# A minibinder against a C_GCAxxG_C_C family protein, edit by edit

The starting design is a 73-residue minibinder that rests mainly on its first helix against the target, a C_GCAxxG_C_C family protein from Bacillota. Every complex here is a computed model, and every binding outcome is a prediction rather than a measurement.

Target sequence: MSHIEKAKELRAIVTPHYNCAQAVVIPFAQEAGLTDEQAYNIARNFGAGMKMGSVCGGITGGLMVLGLFGVDDPATIKAYYKHFTDHHDGLLNCKDLLAVSAKKGEVKKTHCDGMVYEAIMAVETILKEKGKIA

Starting binder: DKDKDLEMYVFWFIDEEDNYFPSGEKTPFSEVKDMFISFLRKNGIDPKELESIPGFEDKLKNLLEKYGIPIYN

Structure prediction before any mutation:
Amino acid sequence: MSHIEKAKELRAIVTPHYNCAQAVVIPFAQEAGLTDEQAYNIARNFGAGMKMGSVCGGITGGLMVLGLFGVDDPATIKAYYKHFTDHHDGLLNCKDLLAVSAKKGEVKKTHCDGMVYEAIMAVETILKEKGKIA
Amino acid sequence: DKDKDLEMYVFWFIDEEDNYFPSGEKTPFSEVKDMFISFLRKNGIDPKELESIPGFEDKLKNLLEKYGIPIYN
Repeated sequence: MSHIEKAKELRAIVTPHYNCAQAVVIPFAQEAGLTDEQAYNIARNFGAGMKMGSVCGGITGGLMVLGLFGVDDPATIKAYYKHFTDHHDGLLNCKDLLAVSAKKGEVKKTHCDGMVYEAIMAVETILKEKGKIA
Repeated sequence: DKDKDLEMYVFWFIDEEDNYFPSGEKTPFSEVKDMFISFLRKNGIDPKELESIPGFEDKLKNLLEKYGIPIYN
């Protein structure tokens, strides 16, 4: 099952709830030496921008995955953030992204799931380039 | 600041309950408000602390709309 397919599965589950950050991290958990339960708990407070509308949970979830694979060099992290700011009007914070999305008529769930998939794809690209995954 | 607390609890609510709004089908505001009040109680927060905010219903409605929760009156 691809990382995206796993994330879609998690985001469709009502109980227990899987937030944006969990949906990004859990698909990579076993590859990185974590159980799904450990990944769930590490990311549990990062939904809705760390529960305060701060940096998007998909984006922070991706940072957690990069960290799990030992990817932390400044050039890579800068490019990772630049990907999102280039595609999202220079914005990174959950509250700002949601406000822009809502003005376009998008529902929160649809927007948030899109951010999850975008973050997974960005992380996959980086991890493949760094030789961390196939 | 009770207004910042309200916004923070709305973020917690919409994060935990976003699967109840999956398709953009609009839900009556009164129903979503009742869900929010129930969420506060479930998490040990006395709803009266937030309901006492001047203009609480309008503030809640505006936050829900601002953050993409599909509601109608």

Along binder helix 1, F11 lies against target A48, M52, G53 and K95, while W12, D15, D18 and N19 supply hydrogen bonds and salt bridges. Binder residues 66 to 70, in helix 4 and the following loop, meet target K95, L98, A99, V107 and K108. Each round edits the baseline, meaning the best design so far, and is compared with it.

## Round 1: D to N at position 15

For D to N at position 15, predicted binding is steady. The hydrogen bond to target H17 uses the binder's backbone, so it survives the swap. Packing against target A48 also remains, though contact with G47 lapses. The negative charge seems dispensable in this design, and the baseline keeps D15.

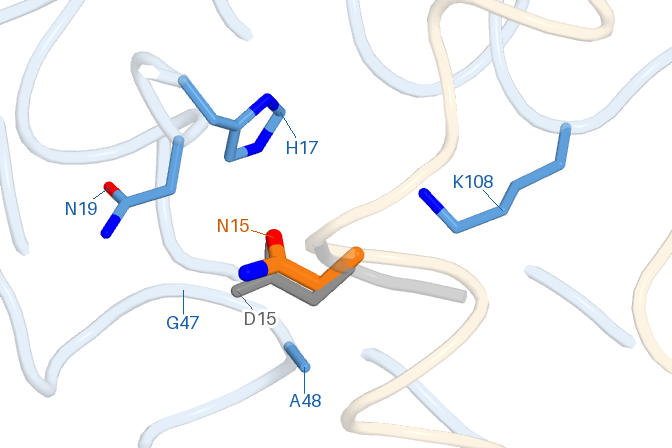
D to N at position 15, with the old side chain gray, the new one orange, and target residues including H17, G47 and A48 blue. Each close-up shows one of several predicted models, with close polar atoms joined by dashes; some don't hold up in repeat predictions, and the text doesn't count them.

## Round 2: Y to F at position 20

Under Y to F at position 20, modeled affinity holds steady. Binder Y20, in helix 1, only grazes target V14, and phenylalanine makes no lasting contact. The hydroxyl probably contributes little at this edge of the interface. Y20 stays.

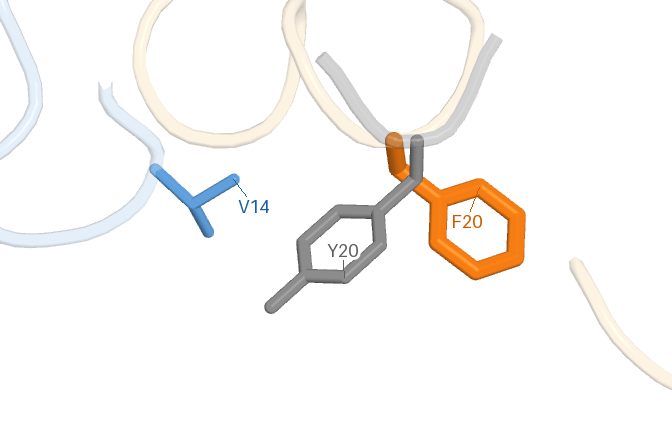
Y to F at position 20, beside target V14.

## Round 3: F to E at position 11

F to E at position 11 is predicted to make a far worse binder. The phenylalanine ring packs against target A48, M52, G53 and K95, whereas the glutamate variant cannot be placed reliably on the target. A likely reason is the cost of stripping water from a charge on a largely nonpolar patch. F11 stays.

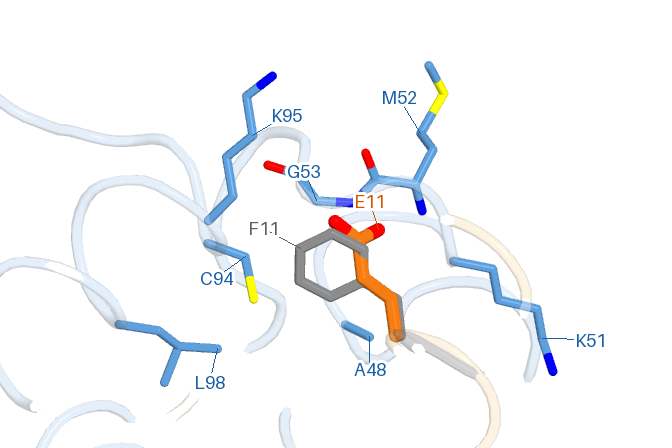
F to E at position 11, laid onto the earlier design's pose near target A48, M52, G53 and K95.

## Round 4: N to Y at position 19

In the models, the variant with N to Y at position 19 seems to bind about as strongly as the baseline. Binder N19 hydrogen-bonds to target K109 and to the backbone of R11 and I13. Tyrosine gives up those bonds and leans on target V14 and H17, apparently an even trade. N19 stays.

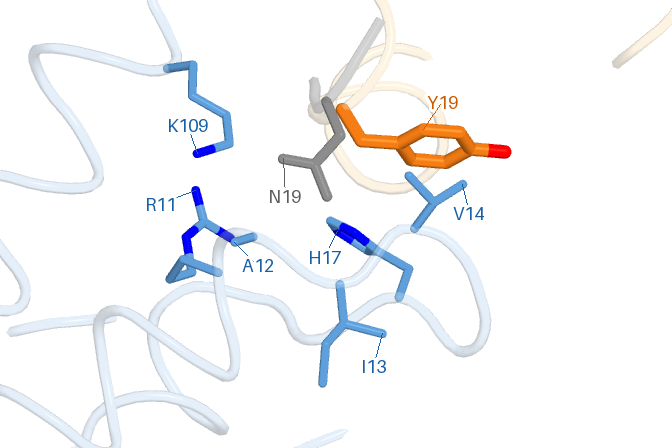
N to Y at position 19, with target R11, I13, V14, H17 and K109.

## Round 5: W to N at position 12

For the binder carrying W to N at position 12, predicted association is favored over the baseline. Both residues pack against target K51 and hydrogen-bond to its backbone, so the large indole appears unnecessary. Elsewhere, binder D15 gains a salt bridge with target K108, and binder D18 a hydrogen bond to target H17. The smaller side chain may let helix 1 settle more comfortably. N12 joins the baseline.

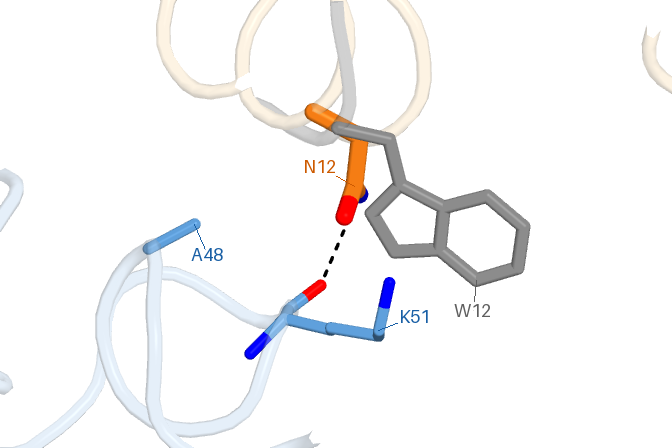
W to N at position 12, beside target A48 and K51.

## Round 6: N to H at position 19

For N to H at position 19, computed binding is about the same. Histidine replaces asparagine's hydrogen bonds with packing against target V14, and binder D18 loses its bond to target H17. As with tyrosine, the ring's contact may offset the losses. N19 stays.

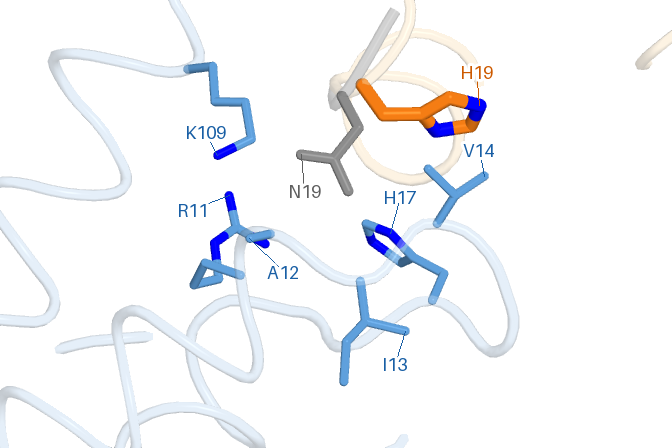
N to H at position 19, with target R11, I13, V14 and K109.

## Round 7: I to E at position 14

Under I to E at position 14, predicted affinity holds steady. Both side chains reach from helix 1 to pack against target K108, and glutamate forms no salt bridge despite its complementary charge. Binder I69 loses contact with the same lysine. I14 stays.

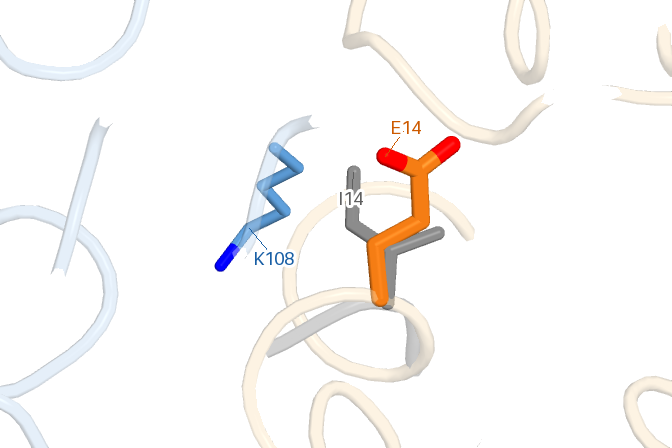
I to E at position 14, beside target K108.

## Round 8: F to R at position 11

F to R at position 11 is expected to give a much worse binder. In the current baseline, the ring touches target A48, G53, C94, K95 and L98; with arginine, no trustworthy bound arrangement emerges. Taken with glutamate, this suggests that the patch resists charge of either sign. F11 stays.

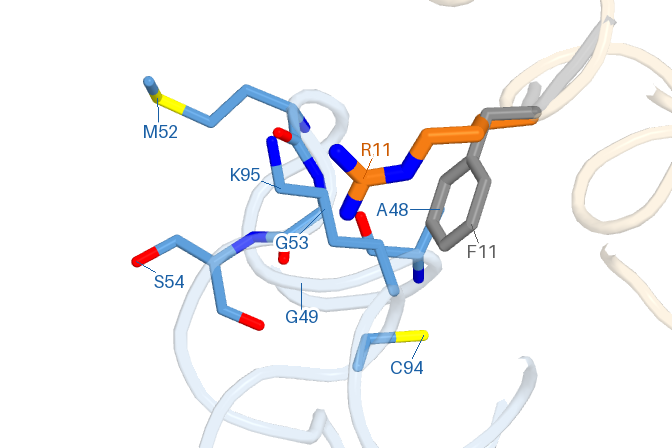
F to R at position 11, laid onto the earlier design's pose near target A48, G53, C94 and K95.

## Round 9: D to Y at position 15

The modeled variant with D to Y at position 15 seems to bind less strongly than the baseline. Tyrosine keeps the backbone bond to target H17 and the contact with A48, and adds packing against C94, L98, K108 and C112. However, the salt bridge to target K108 disappears, binder G68 loses its backbone bond to that lysine, and binder P70 leaves target V107. The added bulk may displace the binder's loop. D15 stays.

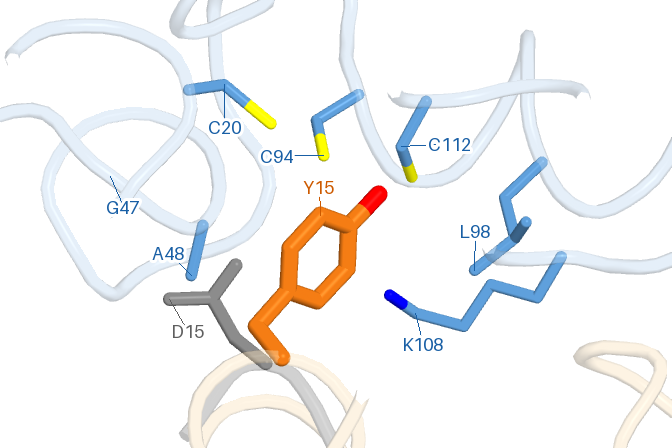
D to Y at position 15, with target A48, C94, L98, K108 and C112.

## Round 10: F to W at position 11

For the binder carrying F to W at position 11, computed association is disfavored relative to the baseline. Tryptophan retains phenylalanine's contacts and adds target M52. Binder D15 picks up target G47 but loses its bridge to K108, and binder D18 loses its bond to target H17. The larger ring may nudge the helix out of position. F11 stays.

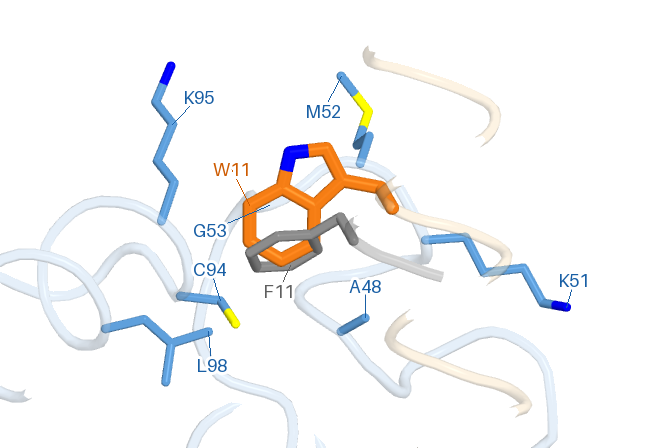
F to W at position 11, with target A48, M52, C94, K95 and L98.

## Round 11: F to H at position 11

For F to H at position 11, predicted binding is far lower. Histidine keeps target G53 and K95 but lets go of A48, C94 and L98, while binder D15 and D18 change as in round 10. Its polar ring probably suits this greasy patch poorly, so being aromatic seems insufficient. F11 stays.

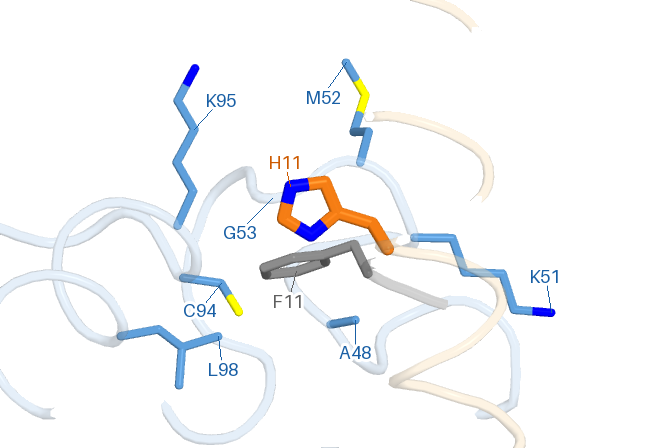
F to H at position 11, with target A48, G53, C94, K95 and L98.

## Round 12: K to H at position 66

Under K to H at position 66, expected affinity holds steady. Either residue packs from helix 4 against target A99. Lysine has no salt bridge here, which may be why its charge is not missed. K66 stays.

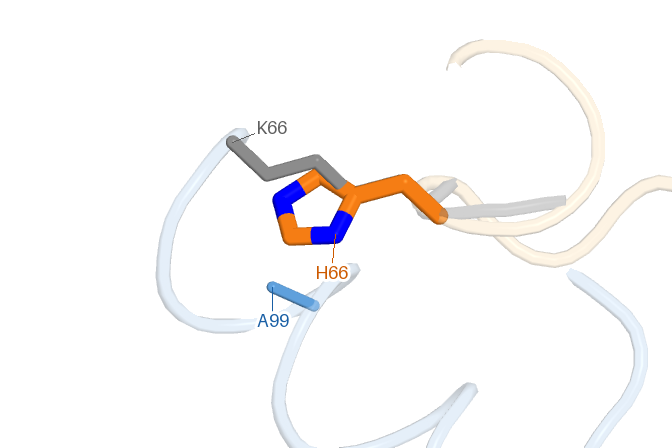
K to H at position 66, beside target A99.

## Round 13: K to Y at position 66

K to Y at position 66 probably makes a worse binder, according to the prediction. Tyrosine still touches target A99, so the local contact does not explain the drop. Farther away, binder D15 and D18 change as in round 10, while binder E7 gains a salt bridge to target K95 and binder F11 gains contact with target M52. K66 stays.

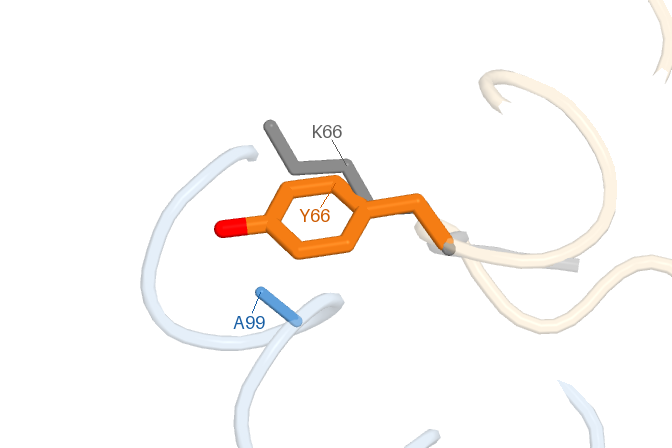
K to Y at position 66, beside target A99.

## Round 14: S to V at position 23

The variant with S to V at position 23 is predicted to bind about as strongly as the baseline. This loop serine only brushes target V107, and valine brushes V107 and T110, probably too lightly to matter. Binder D18 loses its bond to target H17 without evident cost. S23 stays.

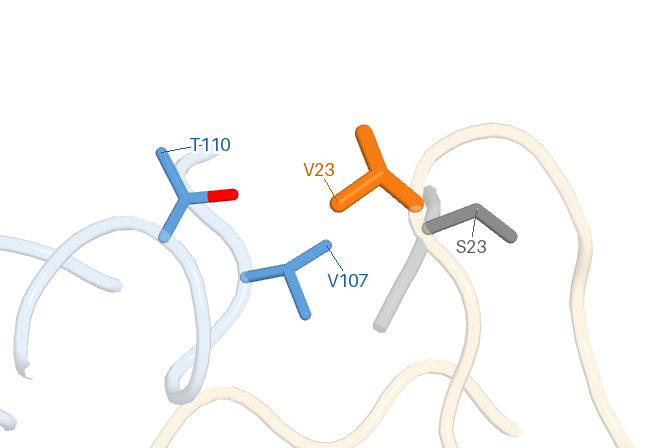
S to V at position 23, near target V107 and T110.

## Round 15: N to L at position 19

For the binder carrying N to L at position 19, modeled association is disfavored relative to the baseline. Leucine loses the hydrogen bonds to target R11, I13 and K109. Unlike tyrosine and histidine, it finds no stable contact in return, which may explain the difference. Binder F11 also slips off target C94 and L98, and binder D15 trades its bridge to target K108 for contact with G47. N19 stays.

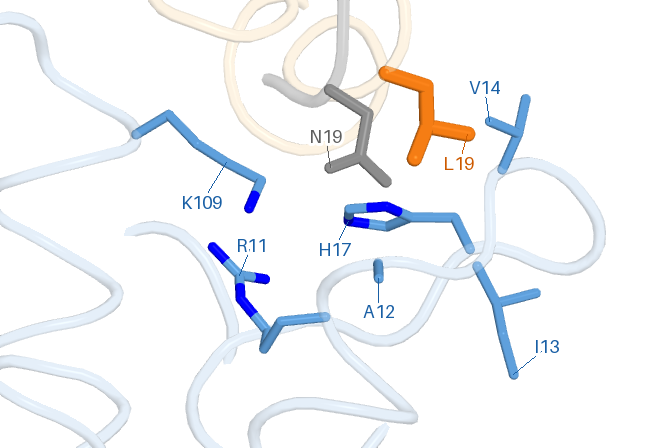
N to L at position 19, with target R11, I13, V14 and K109.

## Round 16: F to L at position 11

For F to L at position 11, predicted binding is higher. Of the ring's partners, leucine keeps only target K95. Binder D15 gains contact with target G47, and binder D18 loses its bond to target H17. These contacts alone do not explain the improvement, though the series at this position suggests a preference for a nonpolar side chain of modest size. L11 joins N12 in the baseline.

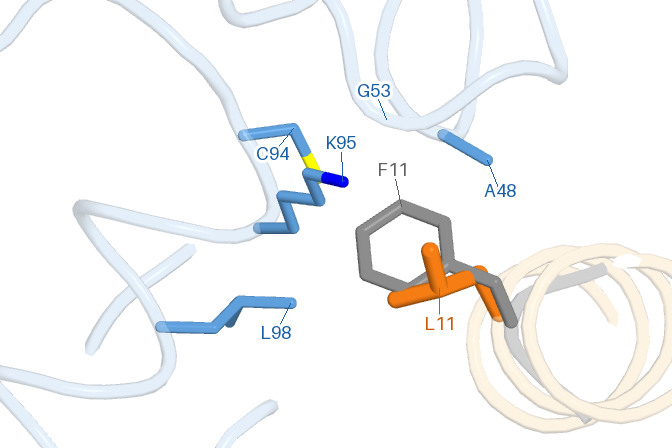
F to L at position 11, with target A48, G53, C94, K95 and L98.

## Round 17: P to A at position 22

Under P to A at position 22, computed affinity goes up. Proline, in the loop after helix 1, only skims target V107, whereas alanine packs against target K109. Binder D18 regains its bond to target H17 but loses its bridge to K108. Binder D15 leaves target G47, and binder E16 loses a backbone bond to target H17. Removing proline's backbone constraint may let the loop fit better. A22 is carried forward.

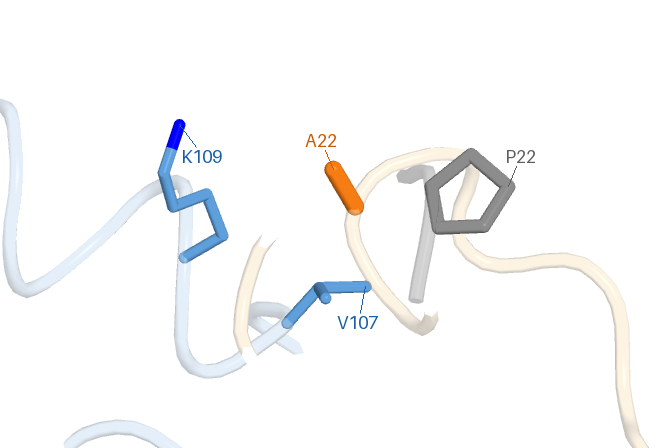
P to A at position 22, near target V107 and K109.

## The resulting design

The best design overall combines F to L at position 11, W to N at position 12 and P to A at position 22. It is predicted to bind far better than the start, and its interface is modeled with confidence.

Final binder: DKDKDLEMYVLNFIDEEDNYFASGEKTPFSEVKDMFISFLRKNGIDPKELESIPGFEDKLKNLLEKYGIPIYN

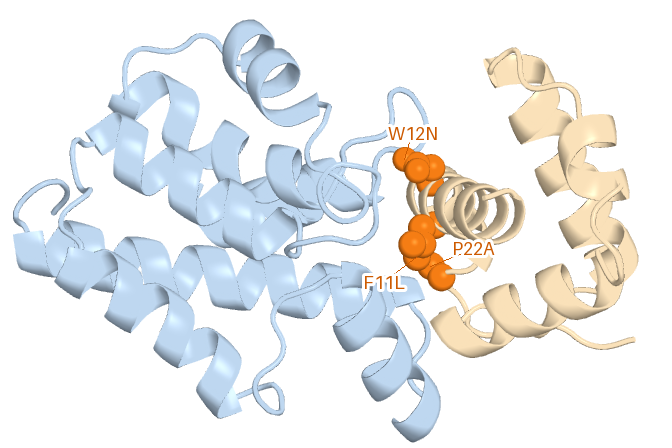
The whole final complex, with the target pale blue, the binder pale orange, and side chains that differ from the start as orange spheres.

## What this target wants

The predictions favor an interface carried by binder helix 1. Position 11, facing target K95, is the most sensitive site tested and does best with a medium-sized nonpolar side chain. At position 12, asparagine is preferred to tryptophan for engaging the backbone of target K51. Position 15 suits a compact polar residue near target A48 and K108, while binder D18, never varied, pairs with target R11. Position 19 accepts either asparagine's hydrogen bonds or a polar ring against target V14.

Beyond that helix, the models favor alanine over proline at position 22, beside target K109. Binder residues 66 to 69 provide a second contact area, including a backbone bond from G68 to target K108.

The choices to avoid, on these predictions, are a charged residue, histidine or tryptophan at position 11, tyrosine at position 15 or 66, and leucine at position 19.